The target was a histidine kinase from Flavobacteriaceae, possibly a single domain of it: MFSIFQELTTNTLKYAKANTIDIQLDVLNECLFFVYEDDGIGFDLSMITLGIGLTNIKNRVENYNGILHIDSKPNRGTNINIEIPLKA

The starting binder was a nanobody, numbered here sequentially along its chain: QVQLQESGGGLVQAGGSLRLSCAVSGILEEFRYAYWYRQAPGKQRELVAIILSNGSIHYADSAKGRFTISRDNTKNTVYLQMDNLKPEDTAVYYCNARVRGQHYWGQGTQVTVSS

A model of the two together, with the target as the first chain:
Amino acid sequence: MFSIFQELTTNTLKYAKANTIDIQLDVLNECLFFVYEDDGIGFDLSMITLGIGLTNIKNRVENYNGILHIDSKPNRGTNINIEIPLKA
Amino acid sequence: QVQLQESGGGLVQAGGSLRLSCAVSGILEEFRYAYWYRQAPGKQRELVAIILSNGSIHYADSAKGRFTISRDNTKNTVYLQMDNLKPEDTAVYYCNARVRGQHYWGQGTQVTVSS
Repeated sequence: MFSIFQELTTNTLKYAKANTIDIQLDVLNECLFFVYEDDGIGFDLSMITLGIGLTNIKNRVENYNGILHIDSKPNRGTNINIEIPLKA
Repeated sequence: QVQLQESGGGLVQAGGSLRLSCAVSGILEEFRYAYWYRQAPGKQRELVAIILSNGSIHYADSAKGRFTISRDNTKNTVYLQMDNLKPEDTAVYYCNARVRGQHYWGQGTQVTVSS
């Protein structure tokens, strides 16, 4: 599970050209939340297929019955949320 | 410059209700997610409620069923409706938002629940 967060952070940092990055990991009501935010270059979700790194992360999150959500726009940075239930 | 201002705190009797607001100013875009925290005297700050960028909402066990987080993106404001308040809900309540990779905190609003 922690490798998912490491890979996400590593892959995003390679391409973000960000000055500021915020990462928060929380547990609330038996759900794990990983929240990533940056001020980087962003990308247009309507015009991009997920890269191999993000596709792998999505699949692994889904194997934990979790949700991956990406909110990004060109020049408006990237936000990535992962929600994983801790109780099956 | 991004600023957060909490309001709506005050003194209320147990069983009462309060609605907290957190106004976010100094941004050109909608903020993506927000958190409500609280800190009682001599205790660690604790997370109370989350609203994520996809609209997902989650609550601490202590707040579930009594508190409701919501937001109005047209006003860049986050709300925390607190019903059936208890003396243990007494704390300073803080909103926290992240904009473009930076944390922003409000000054906090005092909620006091008398028995």

The site lay mostly on the target's strands, with hydrophobic Leu28, Phe33 and Val35, acidic Asp22, Glu37, Asp71 and Glu83, and polar Gln24, Asn79 and Asn81. All structures and outcomes came from computation, and none was measured in the laboratory.

## Trial 1

Asn54Gly + His103Gln gave a better predicted binder, which became the current lead. In CDR2, glycine gave up a hydrogen bond to target Glu83 and packing against His69. In CDR3, glutamine kept histidine's bond to target Asp22 and added one to Gln24. That extra bond may have helped, but neither replacement was tested alone.

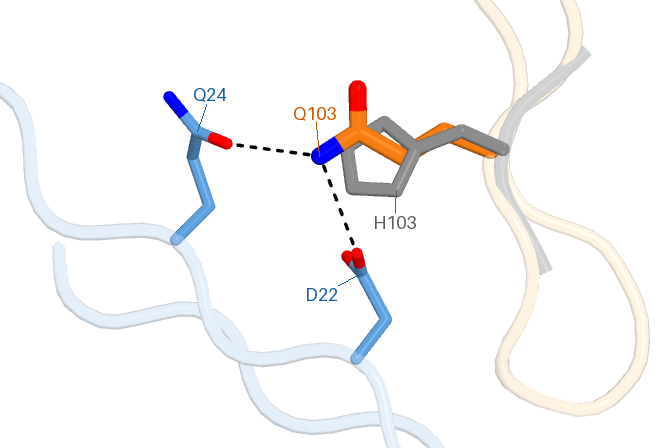
His103Gln beside target Asp22 and Gln24, with the old side chain gray, the new one orange and target residues blue. In every panel, a dashed line is a polar contact in that particular model; the description keeps to bonds found in a majority of the models.

## Trial 2

Tyr33Leu was neither a better nor a poorer predicted binder, so the lead stayed. This CDR1 tyrosine had rested against target Val35, Glu37 and Asn79 and hydrogen-bonded to Glu37; leucine only grazed them. A regained salt bridge from binder Arg32 to target Glu37 may have compensated.

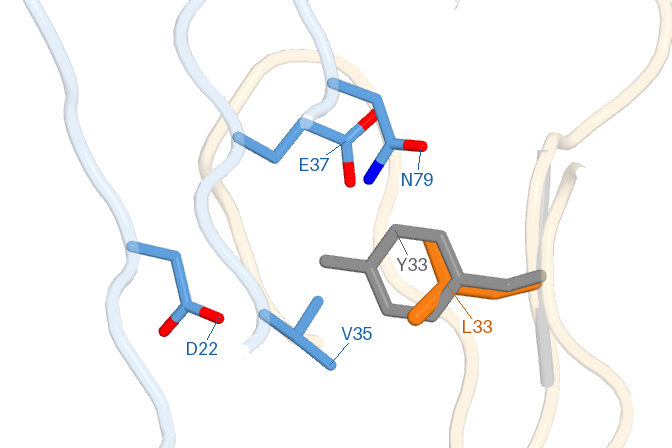
Tyr33Leu with target Val35, Glu37 and Asn79.

## Trial 3

Arg98Leu made a poorer predicted binder and was dropped. The CDR3 arginine had formed a salt bridge with target Asp22 and a hydrogen bond with Gln24. Leucine could only lie against Asp22 and Glu37, probably a weak substitute for a positive charge among acids.

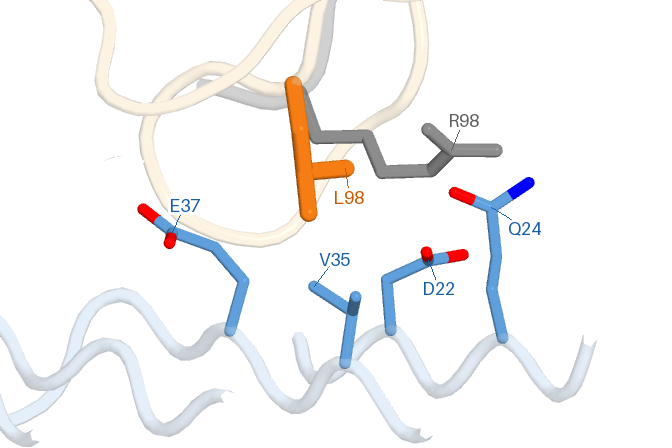
Arg98Leu with target Asp22, Gln24 and Glu37.

## Trial 4

Glu29Gln + Gly101Thr + Gln103Leu was a far poorer predicted binder than the current lead. CDR1 lost its salt bridge to target Arg76. In CDR3, threonine pressed against target Thr20 and Glu37 through Asp39, but glycine's backbone bond to Asp22 was gone, and leucine made no lasting contact. Any of these losses could have mattered.

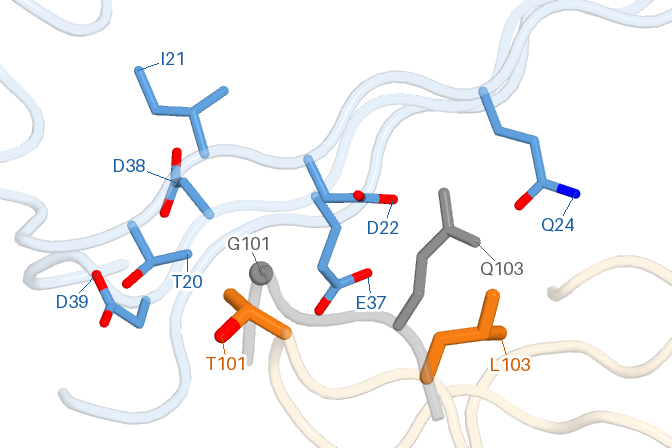
Gly101Thr and Gln103Leu with target Thr20, Asp22, Gln24 and Glu37.

## Trial 5

Glu29Gln + Tyr33Asn + Gly54Tyr produced a better predicted binder, and all were carried forward. Gln29 hydrogen-bonded to target Arg76 in place of the salt bridge. Asn33 traded tyrosine's contacts for a bond to target Asn81. Where glycine had hardly touched, Tyr54 lay against target His69 and Asn81 and bonded to Glu83. The individual contributions could not be separated here.

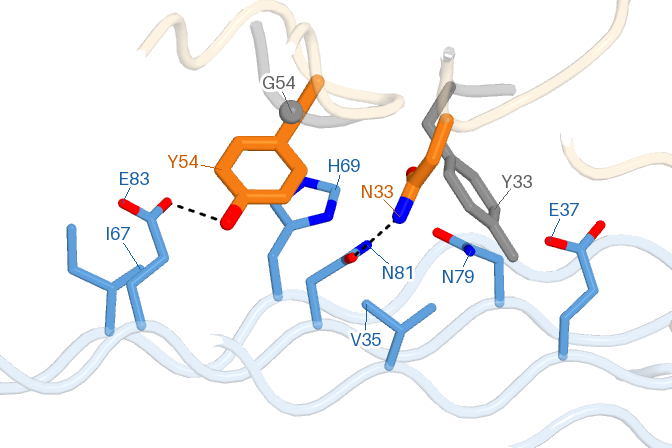
Tyr33Asn and Gly54Tyr with target His69, Asn81 and Glu83.

## Trial 6

With Ser53Met + Ser56Val, the design was a much poorer predicted binder and was discarded. These CDR2 serines had hydrogen-bonded to the target, Ser53 to Asn79 and Asn81, and Ser56 to Glu83. Methionine instead leaned on target Asp71, and valine scarcely reached Glu83. Removing the hydroxyls probably left polar groups short of partners.

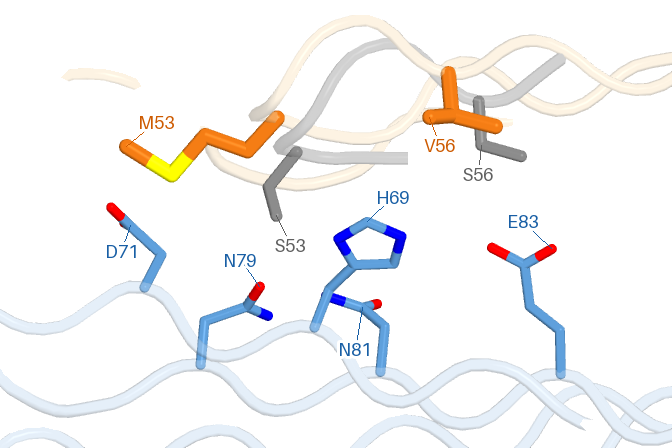
Ser53Met and Ser56Val with target Asp71, Asn79, Asn81 and Glu83.

## Trial 7

Tyr54Phe + Arg98Thr yielded a poorer predicted binder, leaving the lead unchanged. Phenylalanine lay along target His69, Ile70 and Asp71, with no hydroxyl for Glu83. Threonine kept a hydrogen bond to target Gln24 but could not replace the salt bridge to Asp22. Either loss might explain the decline.

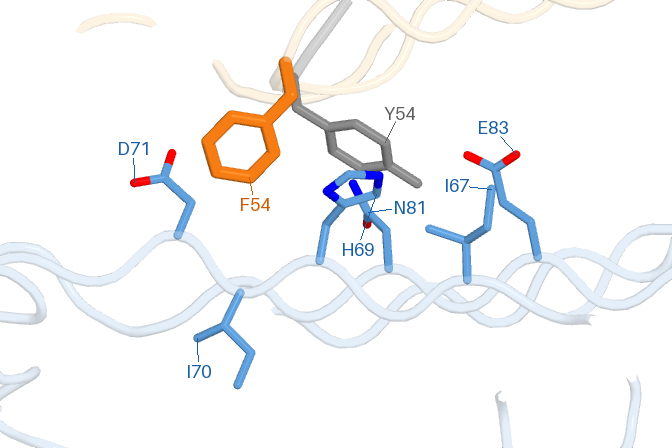
Tyr54Phe with target His69, Ile70, Asp71 and Glu83.

## Trial 8

Tyr54Asn + His58Phe + Gly101Asp was set aside as a far poorer predicted binder. Asn54 bonded to target Asp71 instead of Glu83. In CDR2, Phe58 still touched target Phe33 but lacked histidine's bond to Glu83. Asp101 lost glycine's backbone bond and brought a negative charge near target Asp22, which may have added repulsion.

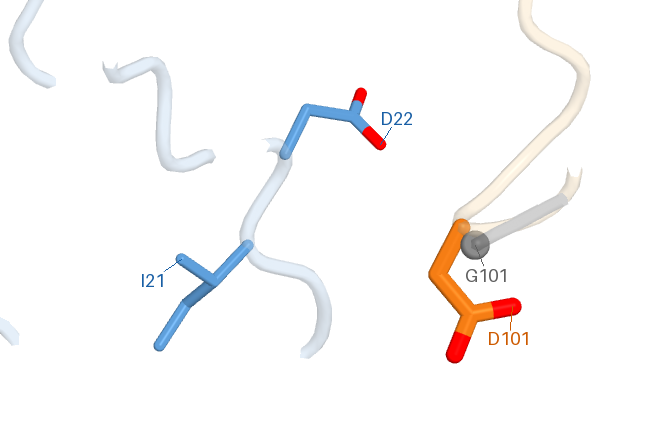
Gly101Asp near target Ile21 and Asp22, with the old binder laid onto the new pose.

## Trial 9

Ser53Arg + Arg98Asn also came out a much poorer predicted binder and was not kept. Arg53 formed a salt bridge with target Asp71, at the expense of serine's bonds to Asn79 and Asn81. Asn98 only brushed target Asp22 and Gln24. The new charge pair apparently could not offset those losses.

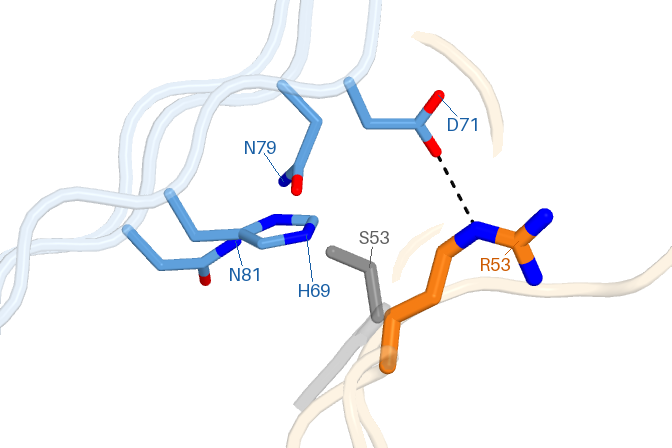
Ser53Arg with target Asp71, Asn79 and Asn81.

## Trial 10

Tyr54His + Tyr59Trp gave a poorer predicted binder, and the lead held. Histidine preserved the contact with target His69 and the bond to Glu83, but not the packing on Asn81. At CDR2 position 59, either ring merely skimmed target Leu28 and Asn29. The smaller ring at 54 may have covered too little surface, though it was not tested alone.

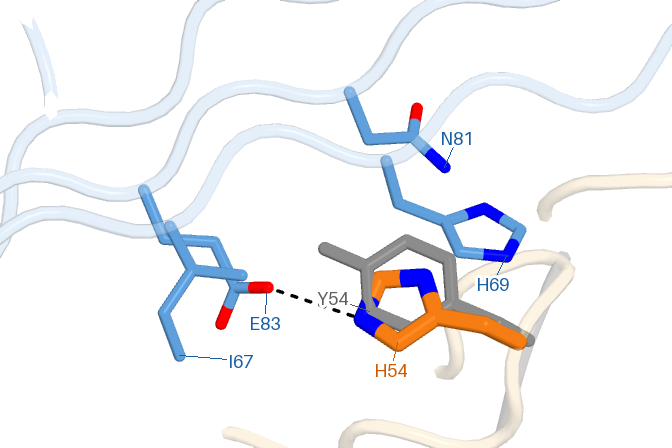
Tyr54His with target His69, Asn81 and Glu83.

## Trial 11

Asn33Met was a poorer predicted binder and went no further. Methionine exchanged the hydrogen bond to target Asn81 for contact with Val35, and binder Leu52 also came away from Asn81. The polar pairing seemed worth more than the hydrophobic contact.

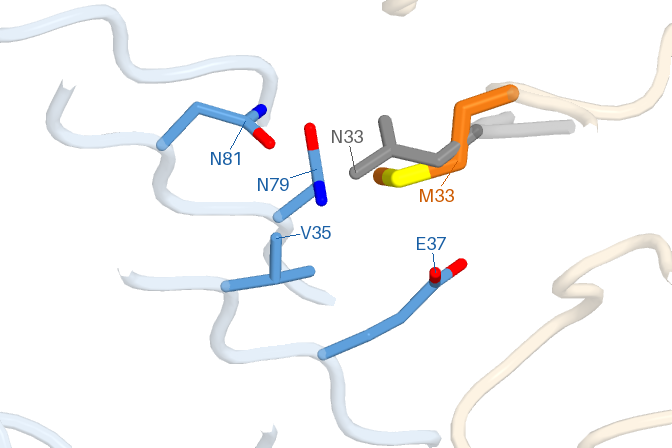
Asn33Met with target Val35 and Asn81.

## Trial 12

Ile50Leu was about as good a predicted binder as the current lead, which kept isoleucine. Both side chains sat against target Leu28 and Phe33, suggesting that this hydrophobic patch accepted either branching pattern from CDR2.

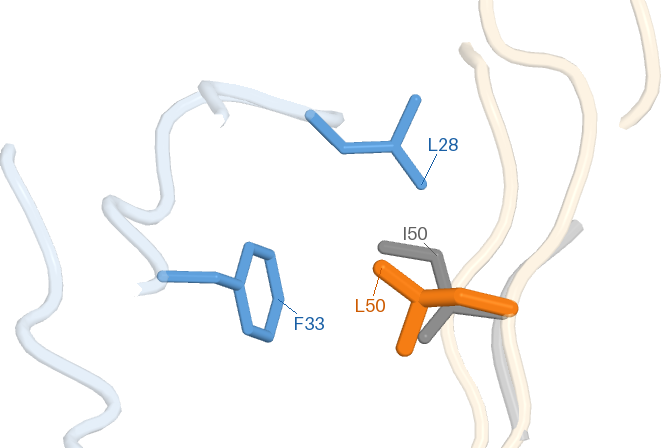
Ile50Leu with target Leu28 and Phe33.

## Trial 13

Asn33Phe resulted in a poorer predicted binder and was not adopted. Like methionine, phenylalanine settled against target Val35 and forfeited the bond to Asn81, and binder Leu52 again lost that neighbor. The repetition strengthened the inference that asparagine's amide mattered.

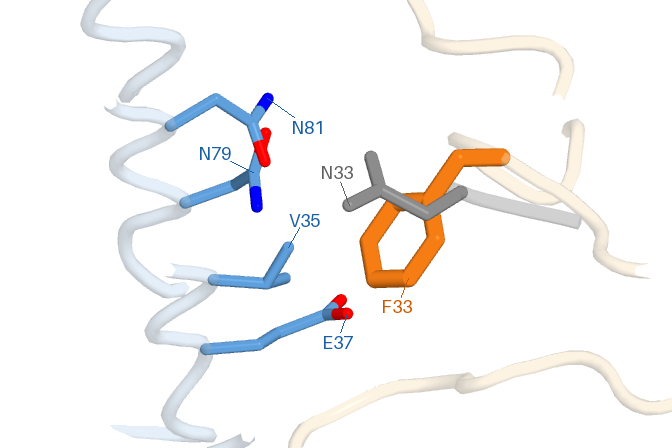
Asn33Phe with target Val35 and Asn81.

## Trial 14

Arg32Thr made a better predicted binder and became the current lead. The CDR1 arginine had formed salt bridges with target Glu37 and Asp71 and bonded to the backbone of Arg76 and Gly77. Threonine instead nestled against target Glu37 and Asn79, hydrogen-bonding to each. Binder Asn33 gained a bond to target Asn79, and the backbone of binder Gly101 gained one to Glu37. The shorter side chain may have let the loops seat more snugly, outweighing the lost charge pairs.

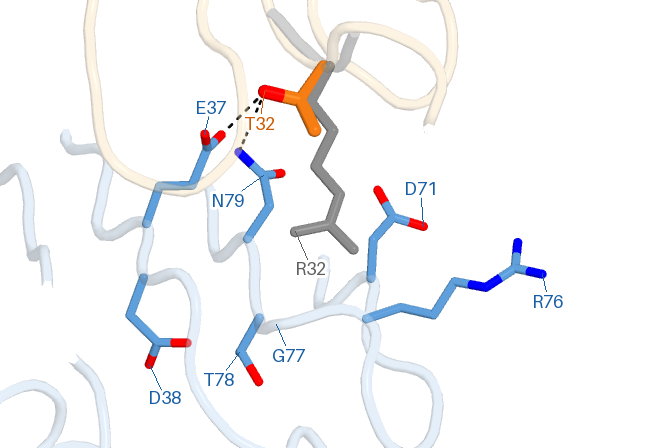
Arg32Thr with target Glu37, Asp71, Arg76 and Asn79.

## Trial 15

Asn33Val + Ser53Asn was a far poorer predicted binder than this new lead, which stayed. Both original residues had bonded to target Asn79 and Asn81. Valine touched target Val35 instead, and the new asparagine turned to Asp71. Dismantling that shared network was the likely cost.

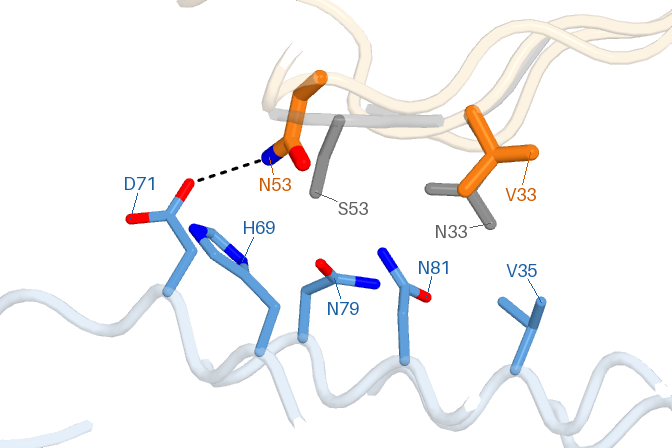
Asn33Val and Ser53Asn with target Val35, Asp71, Asn79 and Asn81.

## Trial 16

Glu30Ser left the design an essentially equal predicted binder and was not retained. Neither residue at this CDR1 position engaged the target consistently. A new bond from binder Gln29 to the backbone of target Arg76 brought no evident benefit.

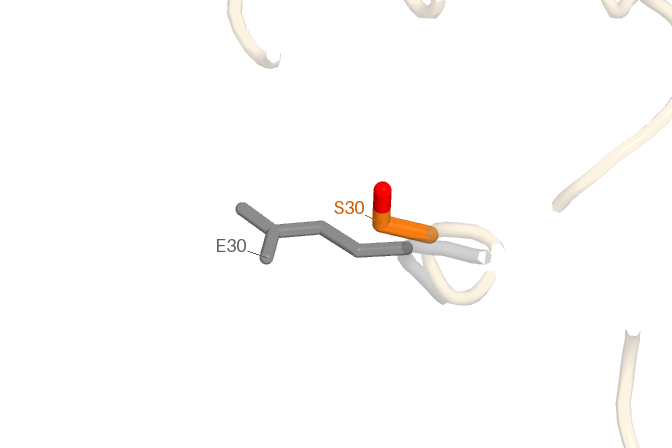
Glu30Ser, with no target residue close enough to be drawn.

## Trial 17

Asn33Ser + Arg100Tyr + Gly101Asn gave a much poorer predicted binder, so the lead remained. Serine hardly reached target Asn81 and lost asparagine's bonds. In CDR3, Arg100 had bonded through its backbone to target Thr20 and Glu37 and lain against Asp39, whereas tyrosine found no stable partner. Asn101 bonded to target Thr20 but lost glycine's backbone link to Glu37. The damage was plausibly spread across both loops.

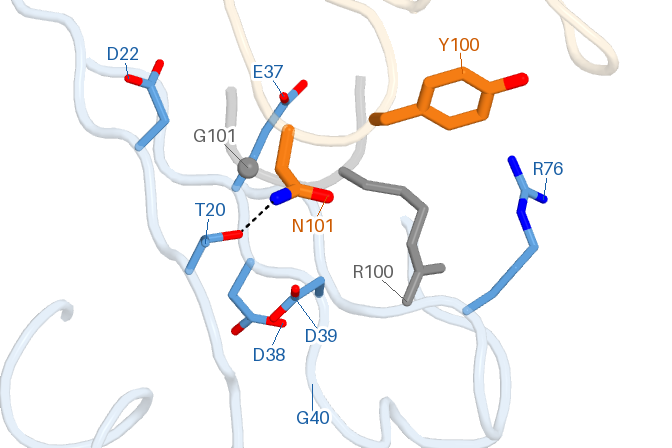
Arg100Tyr and Gly101Asn with target Thr20, Glu37 and Asp39.

## Trial 18

Tyr54Phe on its own was a poorer predicted binder, and tyrosine stayed. The ring still rested on target His69 and Asn81, but the hydrogen bond to Glu83 vanished. Since only the hydroxyl had been removed, that bond probably contributed.

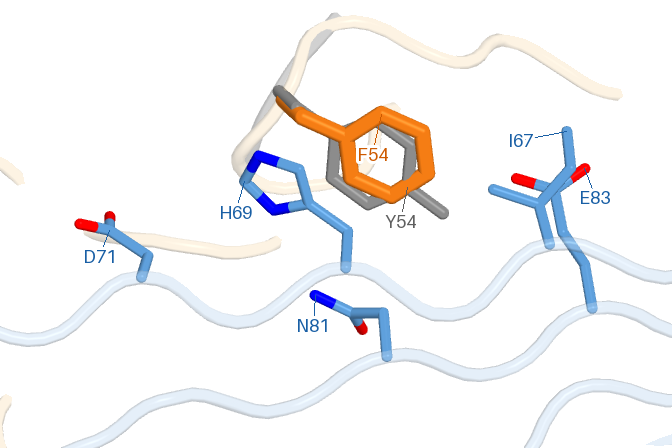
Tyr54Phe with target His69, Asn81 and Glu83.

## The resulting design

The best design overall came from trial 14: QVQLQESGGGLVQAGGSLRLSCAVSGILQEFTNAYWYRQAPGKQRELVAIILSYGSIHYADSAKGRFTISRDNTKNTVYLQMDNLKPEDTAVYYCNARVRGQQYWGQGTQVTVSS

It differed from the start by Glu29Gln + Arg32Thr + Tyr33Asn + Asn54Tyr + His103Gln. It was a far better predicted binder, although its modelled interface carried only moderate confidence.

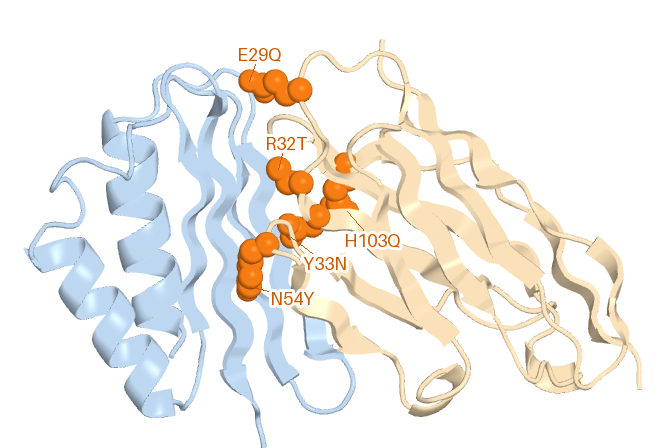
The whole final complex, with the target pale blue, the binder pale orange and side chains that differ from the start as orange spheres.

## What this target wants

The predictions favored compact polar side chains at the center: binder Thr32, Asn33 and Ser53, bonding among target Glu37, Asn79 and Asn81. Beside them, binder Tyr54 combined a broad ring with a bond to target Glu83, which binder Ser56 and His58 also engaged. Position 50 took either isoleucine or leucine against target Leu28 and Phe33.

In CDR3, the predictions favored Arg98 and Gln103 facing target Asp22 and Gln24, with Arg100 and Gly101 bonding through their backbones to Glu37. The evidence for binder positions 53, 56, 58, 100, 101 and 103 came only from combined replacements.

The changes to avoid, by these predictions, were swapping binder Asn33 for a hydrophobic residue, removing the hydroxyl at 54 or the charge at 98, and probably enlarging 53 or 101. Despite the acidic surface, arginine was not favored everywhere: at binder position 32, a short side chain with well-placed hydrogen bonds made the better predicted binder.